The target is phosphate acetyltransferase from Helicobacter pylori, or possibly one domain of it. The site combines a helical surface with neighbouring loops, including the end of the chain shown.

Target sequence: MGLEKKAKKQIKKVVLPESEDERILKAAHRLNAMGAVGLILLGDKEAINSKNLNLNLENVEIIDPSTSHYREEFANSLYELRKSKGLSEQEAEQLVLDKTYFATMLVHSGYAHAMVSGVNHS

Starting binder, a nanobody: QVQLVESGGGLVQAGGSLRLSCAASERIFSLGLMGWFRQAPGKEREFVAAINWVFETTDYADSVKGRFTISRDNNKNTISLQMNSLKPEDTAVYYCAAPKRPTMYTAVSRFGHWGQGTQVTVSS

A model of the two together, with the target as the first chain:
Amino acid sequence: MGLEKKAKKQIKKVVLPESEDERILKAAHRLNAMGAVGLILLGDKEAINSKNLNLNLENVEIIDPSTSHYREEFANSLYELRKSKGLSEQEAEQLVLDKTYFATMLVHSGYAHAMVSGVNHS
Amino acid sequence: QVQLVESGGGLVQAGGSLRLSCAASERIFSLGLMGWFRQAPGKEREFVAAINWVFETTDYADSVKGRFTISRDNNKNTISLQMNSLKPEDTAVYYCAAPKRPTMYTAVSRFGHWGQGTQVTVSS
């Protein structure tokens, strides 16, 4: 009973940093409906809602890197990881505002298990 | 103004090696990602390799995996591309590049700072 309950509580969380992409939002809607994974979208909740895509993202966590309570933690962690290589505190603060860096810090810090991105090199 | 300056190009026989270098300002290095692209005559500019020194990750085009190695010299604000086992198909102008804003994506459209390029010619 307890082991099965703990195993079910370890649903993998996936970060989707590309919330400006309507295809990613539609994928988030479908994955949310399936219930197989936890989802984190990075972006401004009001901007996402203003797209009027008629999507149910009710149980999808939406995090804006610019206002998130994780922002300072991630900037500090990134600074500590790279200060010996010349990264400054101000540079770390700037980097974590980018969705791809923020998503990477979510995975690195253990708040998510993976990041899925549709953008690649050409 | 950001300046990226490539060096190390030249003529080499197939199977040979070259090492390219790119000097960049410290501000551009603070964005964490830099890369190499190349363009052969009559072709689109294509991705070759990128390094994100913030997370110490590298990425390579399939055509160069195992032959090319990108690295960053922490003390010189340079990135380098070691090119081994060169083929005539590697003949191109090689460009050092960086994005205008922080990103981990390597698509060419994300890059806005470009060097003037250095010619690499691989003879058969």
């Amino acid at each position: 009973m307890g082991l099965e309950k703990k195993a079910k509580k370890q649903i993998k969380k996936v970060v989707l940093p590309e919330s400006e992409d309507e295809r990613i939002l539609k994928a988030a809607h479908r994955l949310n409906a399936m219930g197989a994974v936890g989802l984190i979208l990075l972006g401004d909740k009001e901007a996402i809602n203003s797209k009027n895509l008629n999507l149910n993202l009710e149980n999808v966590e939406i995090i804006d890197p610019s206002t998130s309570h994780y922002r300072e933690e991630f900037a500090n962690s990134l600074y500590e990881l790279r200060k010996s290589k010349g990264l400054s505190e101000q540079e770390a603060e700037q980097l974590v505002l980018d969705k791809t860096y923020f998503a990477t810090m979510l995975v690195h810090s253990g708040y998510a298990h993976a990041m899925v991105s549709g953008v690649n090199h050409s | 103004q950001v300046q990226l300056v490539e060096s190390g190009g030249g003529l080499v026989q197939a199977g040979g090696s070259l090492r390219l270098s790119c000097a960049a300002s410290e501000r551009i290095f603070s964005l964490g990602l830099m890369g190499w692209f190349r363009q052969a005559p009559g072709k689109e500019r294509e991705f070759v390799a990128a390094i994100n020194w913030v997370f110490e990750t590298t990425d390579y085009a399939d055509s160069v995996k195992g032959r090319f190695t990108i690295s960053r010299d922490n003390n010189k604000n340079t990135i380098s591309l070691q090119m081994n086992s060169l083929k005539p198909e590697d003949t191109a102008v090689y460009y050092c590049a960086a994005p205008k804003r922080p990103t981990m994506y390597t698509a060419v459209s994300r890059f806005g700072h470009w060097g003037q390029g250095t010619q690499v010619t691989v003879s058969s």

Numbering runs sequentially along each chain and follows no antibody scheme. Every structure and effect described here is computed rather than measured.

At the outset, the binder's CDR2 lies against target Leu78, Arg82 and Tyr101, while CDR3 reaches target Glu18, Thr100 and the loop around Asn120. Each step makes substitutions in the baseline, the best binder so far.

When F55Y is introduced into the baseline, predicted binding is weakened. Binder Phe55 rests against target Leu78, Tyr101, Thr104 and Met105. Tyrosine loses the Met105 contact, and backbone hydrogen bonds from binder Leu31 and Ala107 disappear, despite some new packing elsewhere. The added hydroxyl probably suits this largely nonpolar pocket poorly.

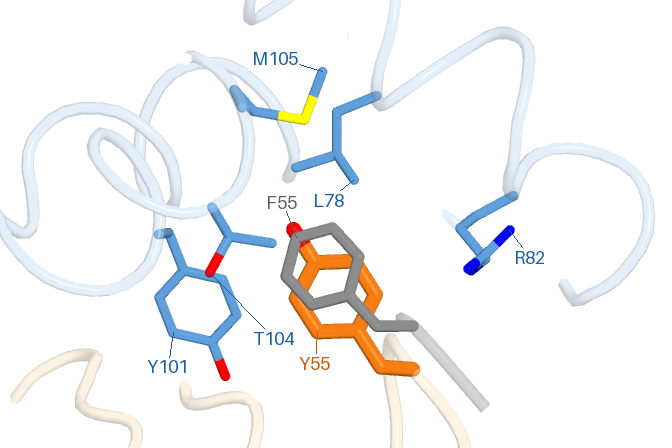
F55Y, with the old side chain gray, the new one orange, and target Leu78, Arg82, Tyr101, Thr104 and Met105 blue. Here and below, any dashes link polar atoms that lie close in one sampled model; only those that persist from model to model count as bonds in the text.

With L31K, N52T and F55I in place, the binder is predicted to fall far below the baseline. Binder Leu31 and Asn52 previously hydrogen-bond to target Tyr101, which Phe55 also touches. The variant cannot be placed reliably, perhaps because so much changes around that ring.

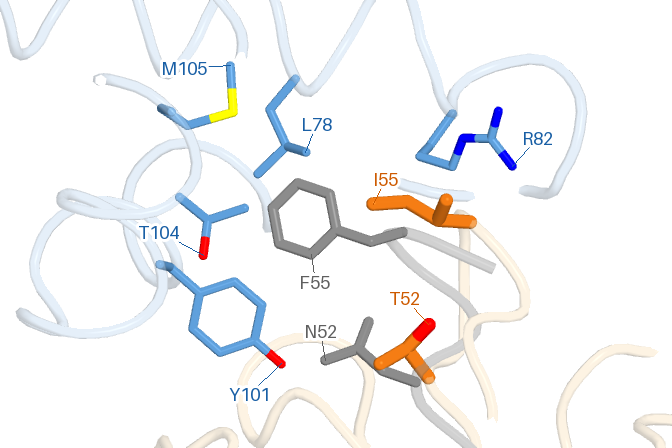
F55I and N52T near target Leu78, Tyr101 and Met105.

In simulations of the complex, the S30L, D59Y and Y105F variant binds far less favorably than the baseline. Its position is uncertain. Phenylalanine lacks the hydroxyl with which binder Tyr105 can hydrogen-bond to target Glu18 and Ser117, but replacing Asp59, a partner of target His121, may also contribute.

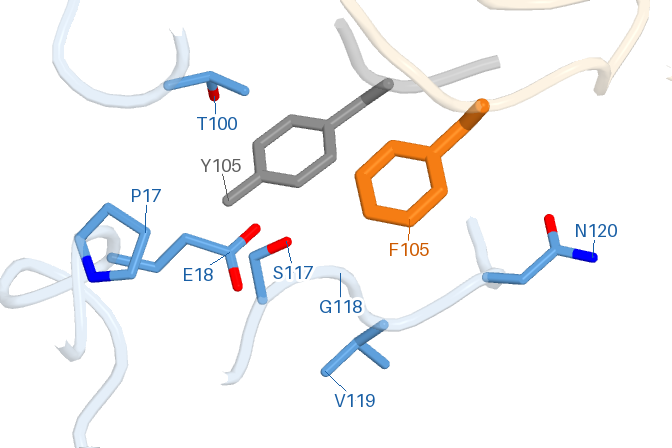
Y105F beside target Glu18, Thr100, Ser117 and Val119.

What L31I, N52D, E56D and A107Q do to predicted binding is strengthen it, and this design becomes the baseline. Binder Ile31 trades a backbone bond to target Tyr101 for packing on Glu91, while binder Asp52 both bonds to and leans on that tyrosine. The shorter Asp56 keeps the salt bridge to target Arg82 but not Lys85. Binder Gln107 meets target Val119, and backbone pairing now joins binder Thr106 to target Asn120 and binder Met104 to target Ser122. That pairing may help, though no substitution can be credited alone.

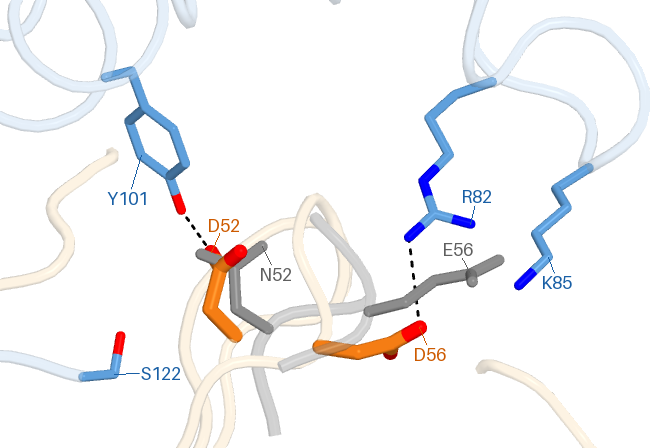
E56D and N52D with target Arg82, Lys85, Tyr101 and Ser122.

When D52G, V54I and T106W enter this baseline, modelled binding is greatly weakened. No dependable arrangement emerges. Glycine removes the side chain that engages target Tyr101, and the larger residues could crowd target Leu78 and His121.

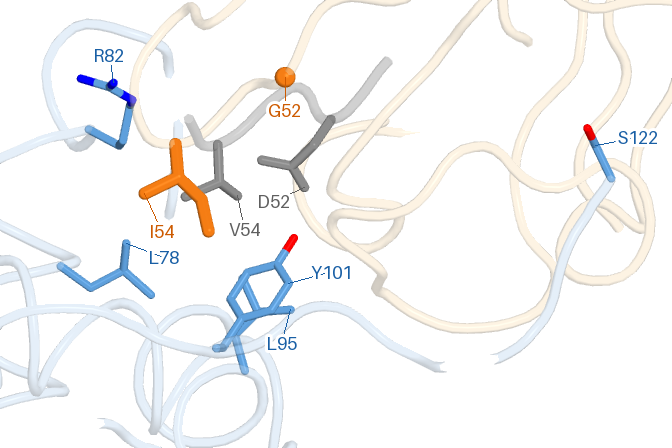
V54I and D52G near target Leu78, Leu95 and Tyr101.

With R27V, T57S, D59E and Y105N, the binder is expected to underperform the baseline by a wide margin. The new contacts are unresolved. Valine cannot reproduce binder Arg27's salt bridge to target Glu91, and asparagine lacks the ring that lies against target Glu18, Thr100 and Val119, so either loss could matter.

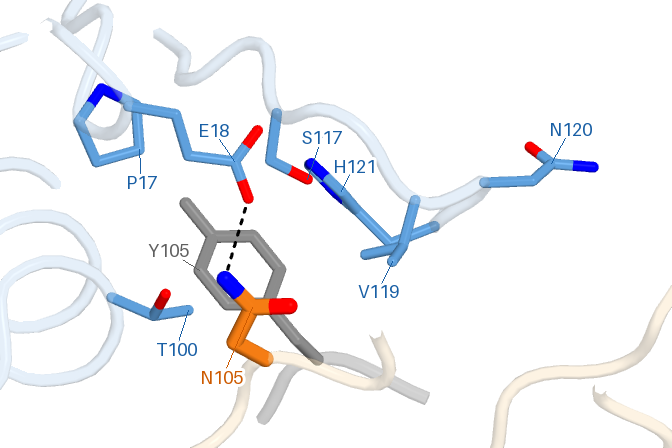
Y105N beside target Glu18, Thr100 and Val119.

In simulations, the L33G variant binds much less favorably than the baseline. Binder Leu33 only grazes target Tyr101 and Ser122, yet its removal costs contacts at binder Ile31, Trp53 and Asp59. The leucine may brace the binding loops, which flexible glycine would do poorly.

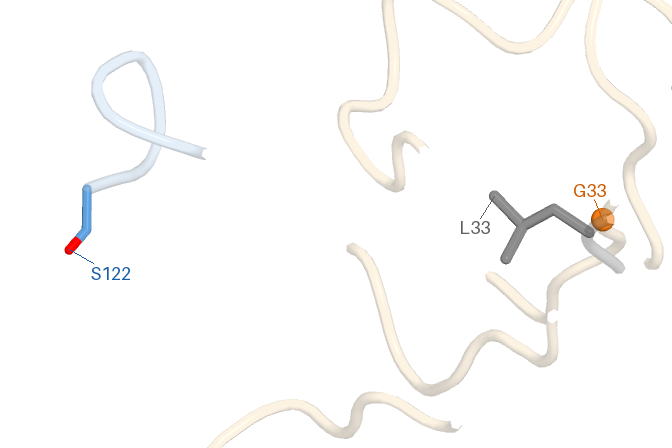
L33G near target Ser122.

The computed effect of F55L is to weaken binding sharply. Leucine stays hydrophobic, but the binder no longer has a reliable placement. Together with the tyrosine result, this suggests that the pocket by target Leu78 and Met105 prefers the size and flat shape of an unsubstituted phenyl ring.

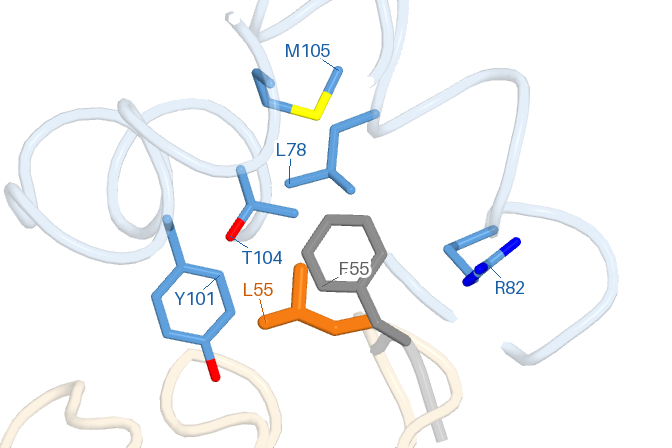
F55L among target Leu78, Tyr101, Thr104 and Met105.

When G32R, W53L and T58I are introduced, predicted binding drops steeply. Binder Trp53 covers target Lys85 and Leu87 in the baseline. Leucine offers less surface, and arginine may not fit where glycine sits near target Tyr101, but the complex is too uncertain to tell.

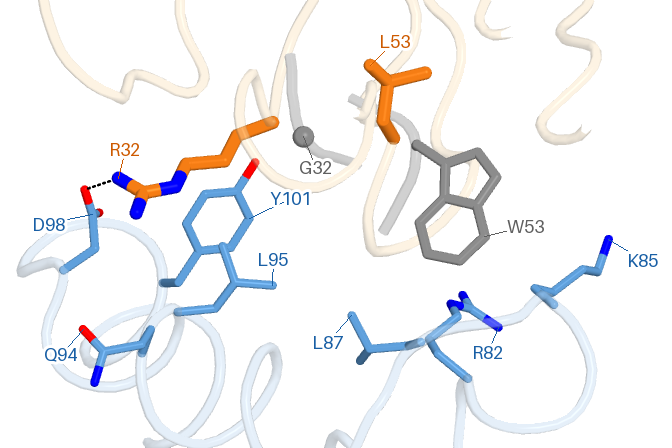
G32R and W53L with target Lys85, Leu87 and Tyr101.

With I28P, P102I and R110Y in place, the binder is predicted to outbind the baseline, and all three are carried forward. Where binder Pro102 packs only against target Leu95, isoleucine also reaches Gln94, Asp98 and Tyr101. Binder Pro28 gives up contact with target Glu91, Tyr110 brushes target Val119, and Tyr105 gains target Lys99. Fuller packing by the branched Ile102 is a plausible cause, although this step does not isolate it.

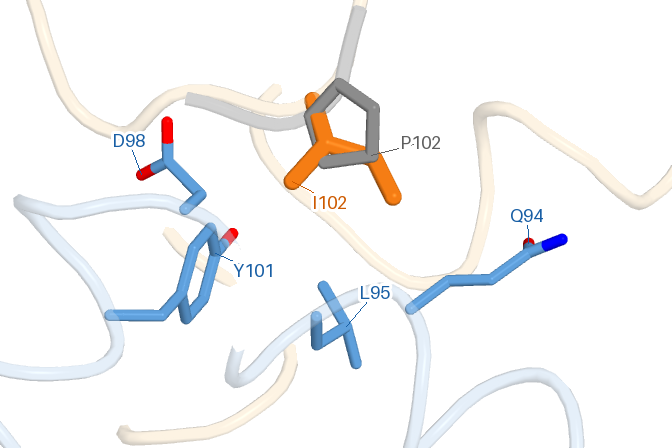
P102I against target Gln94, Leu95, Asp98 and Tyr101.

In the modelled complex, the T57Y, I102M and Q107R variant binds far less favorably than the new baseline. Binder Tyr57 loses threonine's hydrogen bond to target Ser122, Met102 retains only target Leu95, and Arg107 merely skims the target's terminal loop. Backbone pairing with that loop also goes, suggesting that CDR3 is less well seated.

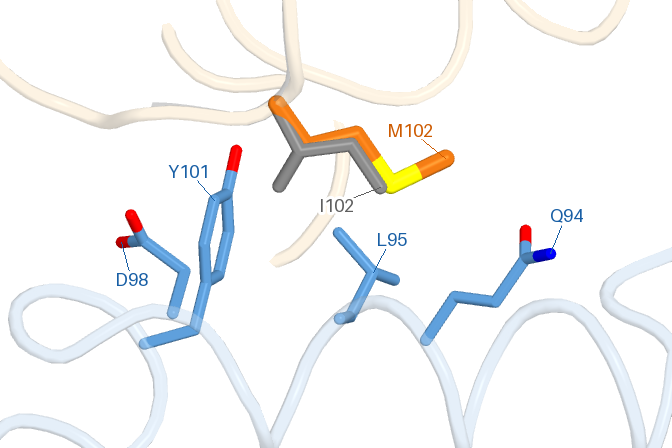
I102M with target Gln94, Leu95, Asp98 and Tyr101.

What R27Q, I102V, T103S and M104R do to computed binding is weaken it. Binder Gln27 loses arginine's hold on target Gly86 and Glu91, and the smaller Val102 no longer reaches target Gln94. Binder Arg104 adds hydrogen bonds to target Thr104 and Ser122, apparently too little to compensate.

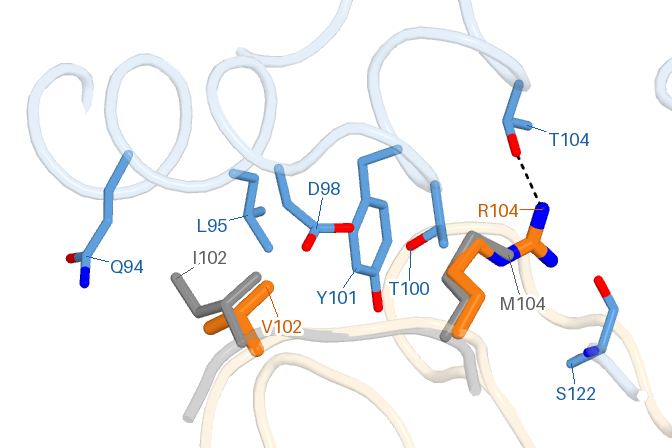
M104R and I102V near target Gln94, Tyr101, Thr104 and Ser122.

When R27A, W53Q, V54M and I102R are made together, binding is predicted to be much weaker. The variant has no trustworthy placement. It removes the charge facing target Glu91 and puts polar side chains where hydrophobic ones meet target Leu87 and Leu95, all plausible costs.

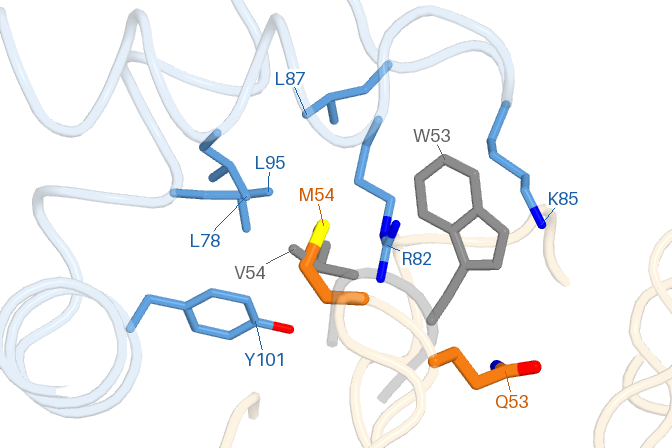
V54M and W53Q beside target Leu78, Arg82, Leu87 and Leu95.

Carrying G32T, D56S and T57Y, the modelled binder falls well short of the baseline. Its contacts cannot be assigned. Binder Gly32 and Asp56 have only light contact beforehand, while Thr57 bonds to target Ser122. T57Y recurs in a large loss, but again with other substitutions.

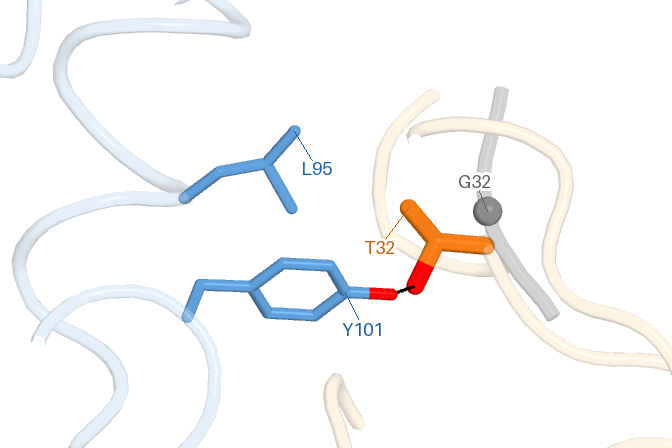
G32T near target Leu95 and Tyr101.

In simulations, the W53D, D59Y and Y105T variant binds far less favorably than the baseline. No clear binding mode appears. Stripping aromatic side chains from both CDR2 and CDR3 probably sacrifices packing around target Leu87 and Val119.

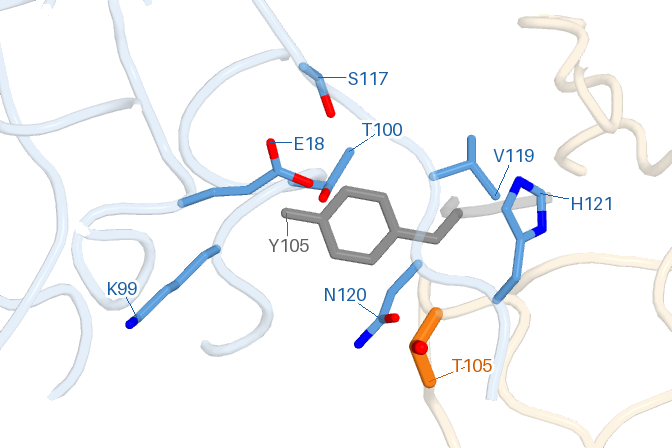
Y105T with target Glu18, Lys99, Thr100 and Val119.

The predicted effect of I31L, W53L, I102P and T106V is weaker binding. Neither new leucine holds a steady contact, and binder Pro102 again touches only target Leu95. Binder Val106 preserves the backbone bond to target Asn120, but binder Arg72 now lies near target Lys85, where like charges may repel.

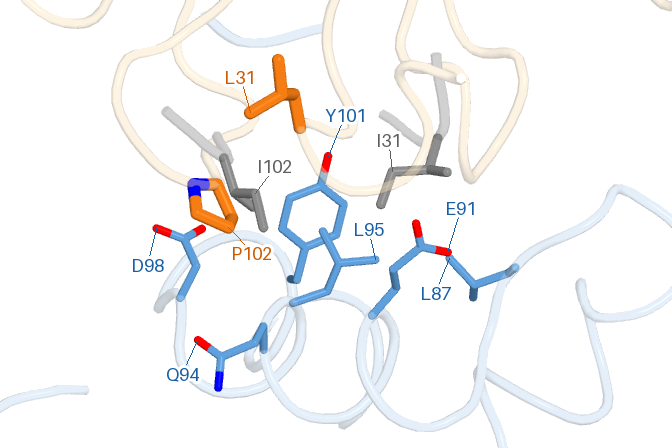
I102P and I31L near target Glu91, Gln94, Leu95 and Tyr101.

When R27I, T103I and Y105R are introduced, computed binding is severely weakened. The binder's position is left in doubt. Losing the salt bridge to target Glu91 may contribute, and arginine at binder position 105, though opposite in charge to target Glu18, may be a poor replacement for the ring.

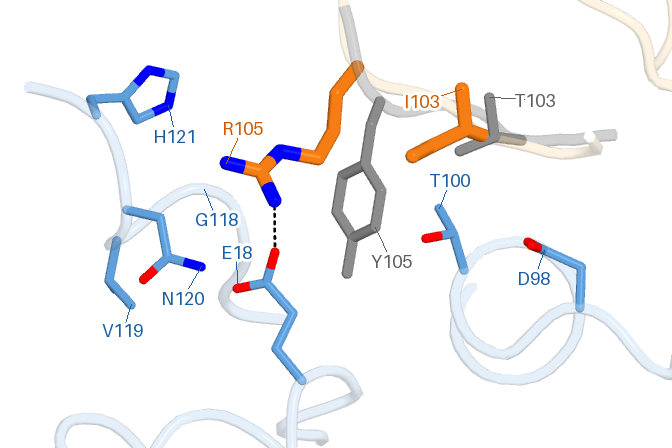
Y105R and T103I beside target Glu18, Asp98, Thr100 and Val119.

With F29V in place, the binder is predicted to outbind the baseline, and the substitution is kept. Neither side chain at this CDR1 position touches the target consistently, so the contacts do not explain the gain.

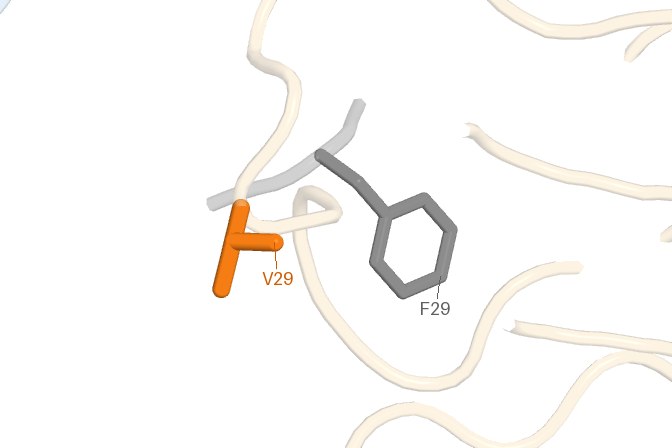
F29V, with no target residue close enough to draw.

The best design combines I28P, F29V, L31I, N52D, E56D, P102I, A107Q and R110Y. It is predicted to bind far better than the start, with a confidently modelled interface.

Final sequence: QVQLVESGGGLVQAGGSLRLSCAASERPVSIGLMGWFRQAPGKEREFVAAIDWVFDTTDYADSVKGRFTISRDNNKNTISLQMNSLKPEDTAVYYCAAPKRITMYTQVSYFGHWGQGTQVTVSS

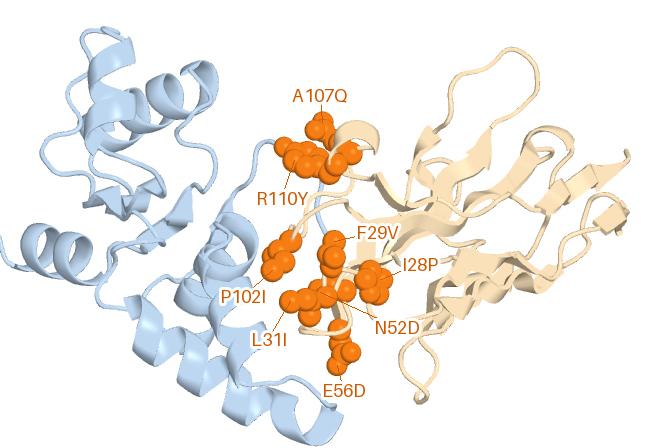
The final complex, with the target pale blue, the binder pale orange and side chains that differ from the start as orange spheres.

The predictions favor hydrophobic cover over the target surface around Leu78, Leu87, Leu95 and Tyr101. On the binder, that means phenylalanine at 55, the best-isolated preference among these, along with tryptophan at 53, valine at 54 and isoleucines at 31 and 102. Around this core they favor matched polar partners: binder Arg27 with target Glu91, Asp52 with target Tyr101, Asp56 with target Arg82, Thr57 with target Ser122 and the aromatic Tyr105 with target Glu18. The backbones of binder Met104 and Thr106 pair with the target's terminal loop. Most of these preferences rest on grouped substitutions and remain tentative.

The predictions argue against tyrosine or leucine at binder position 55, glycine at 33, and combinations that remove Arg27, Trp53, Thr57 or Tyr105. They also favor binder Leu33 and Val29, so positions with little or no target contact should not be assumed neutral.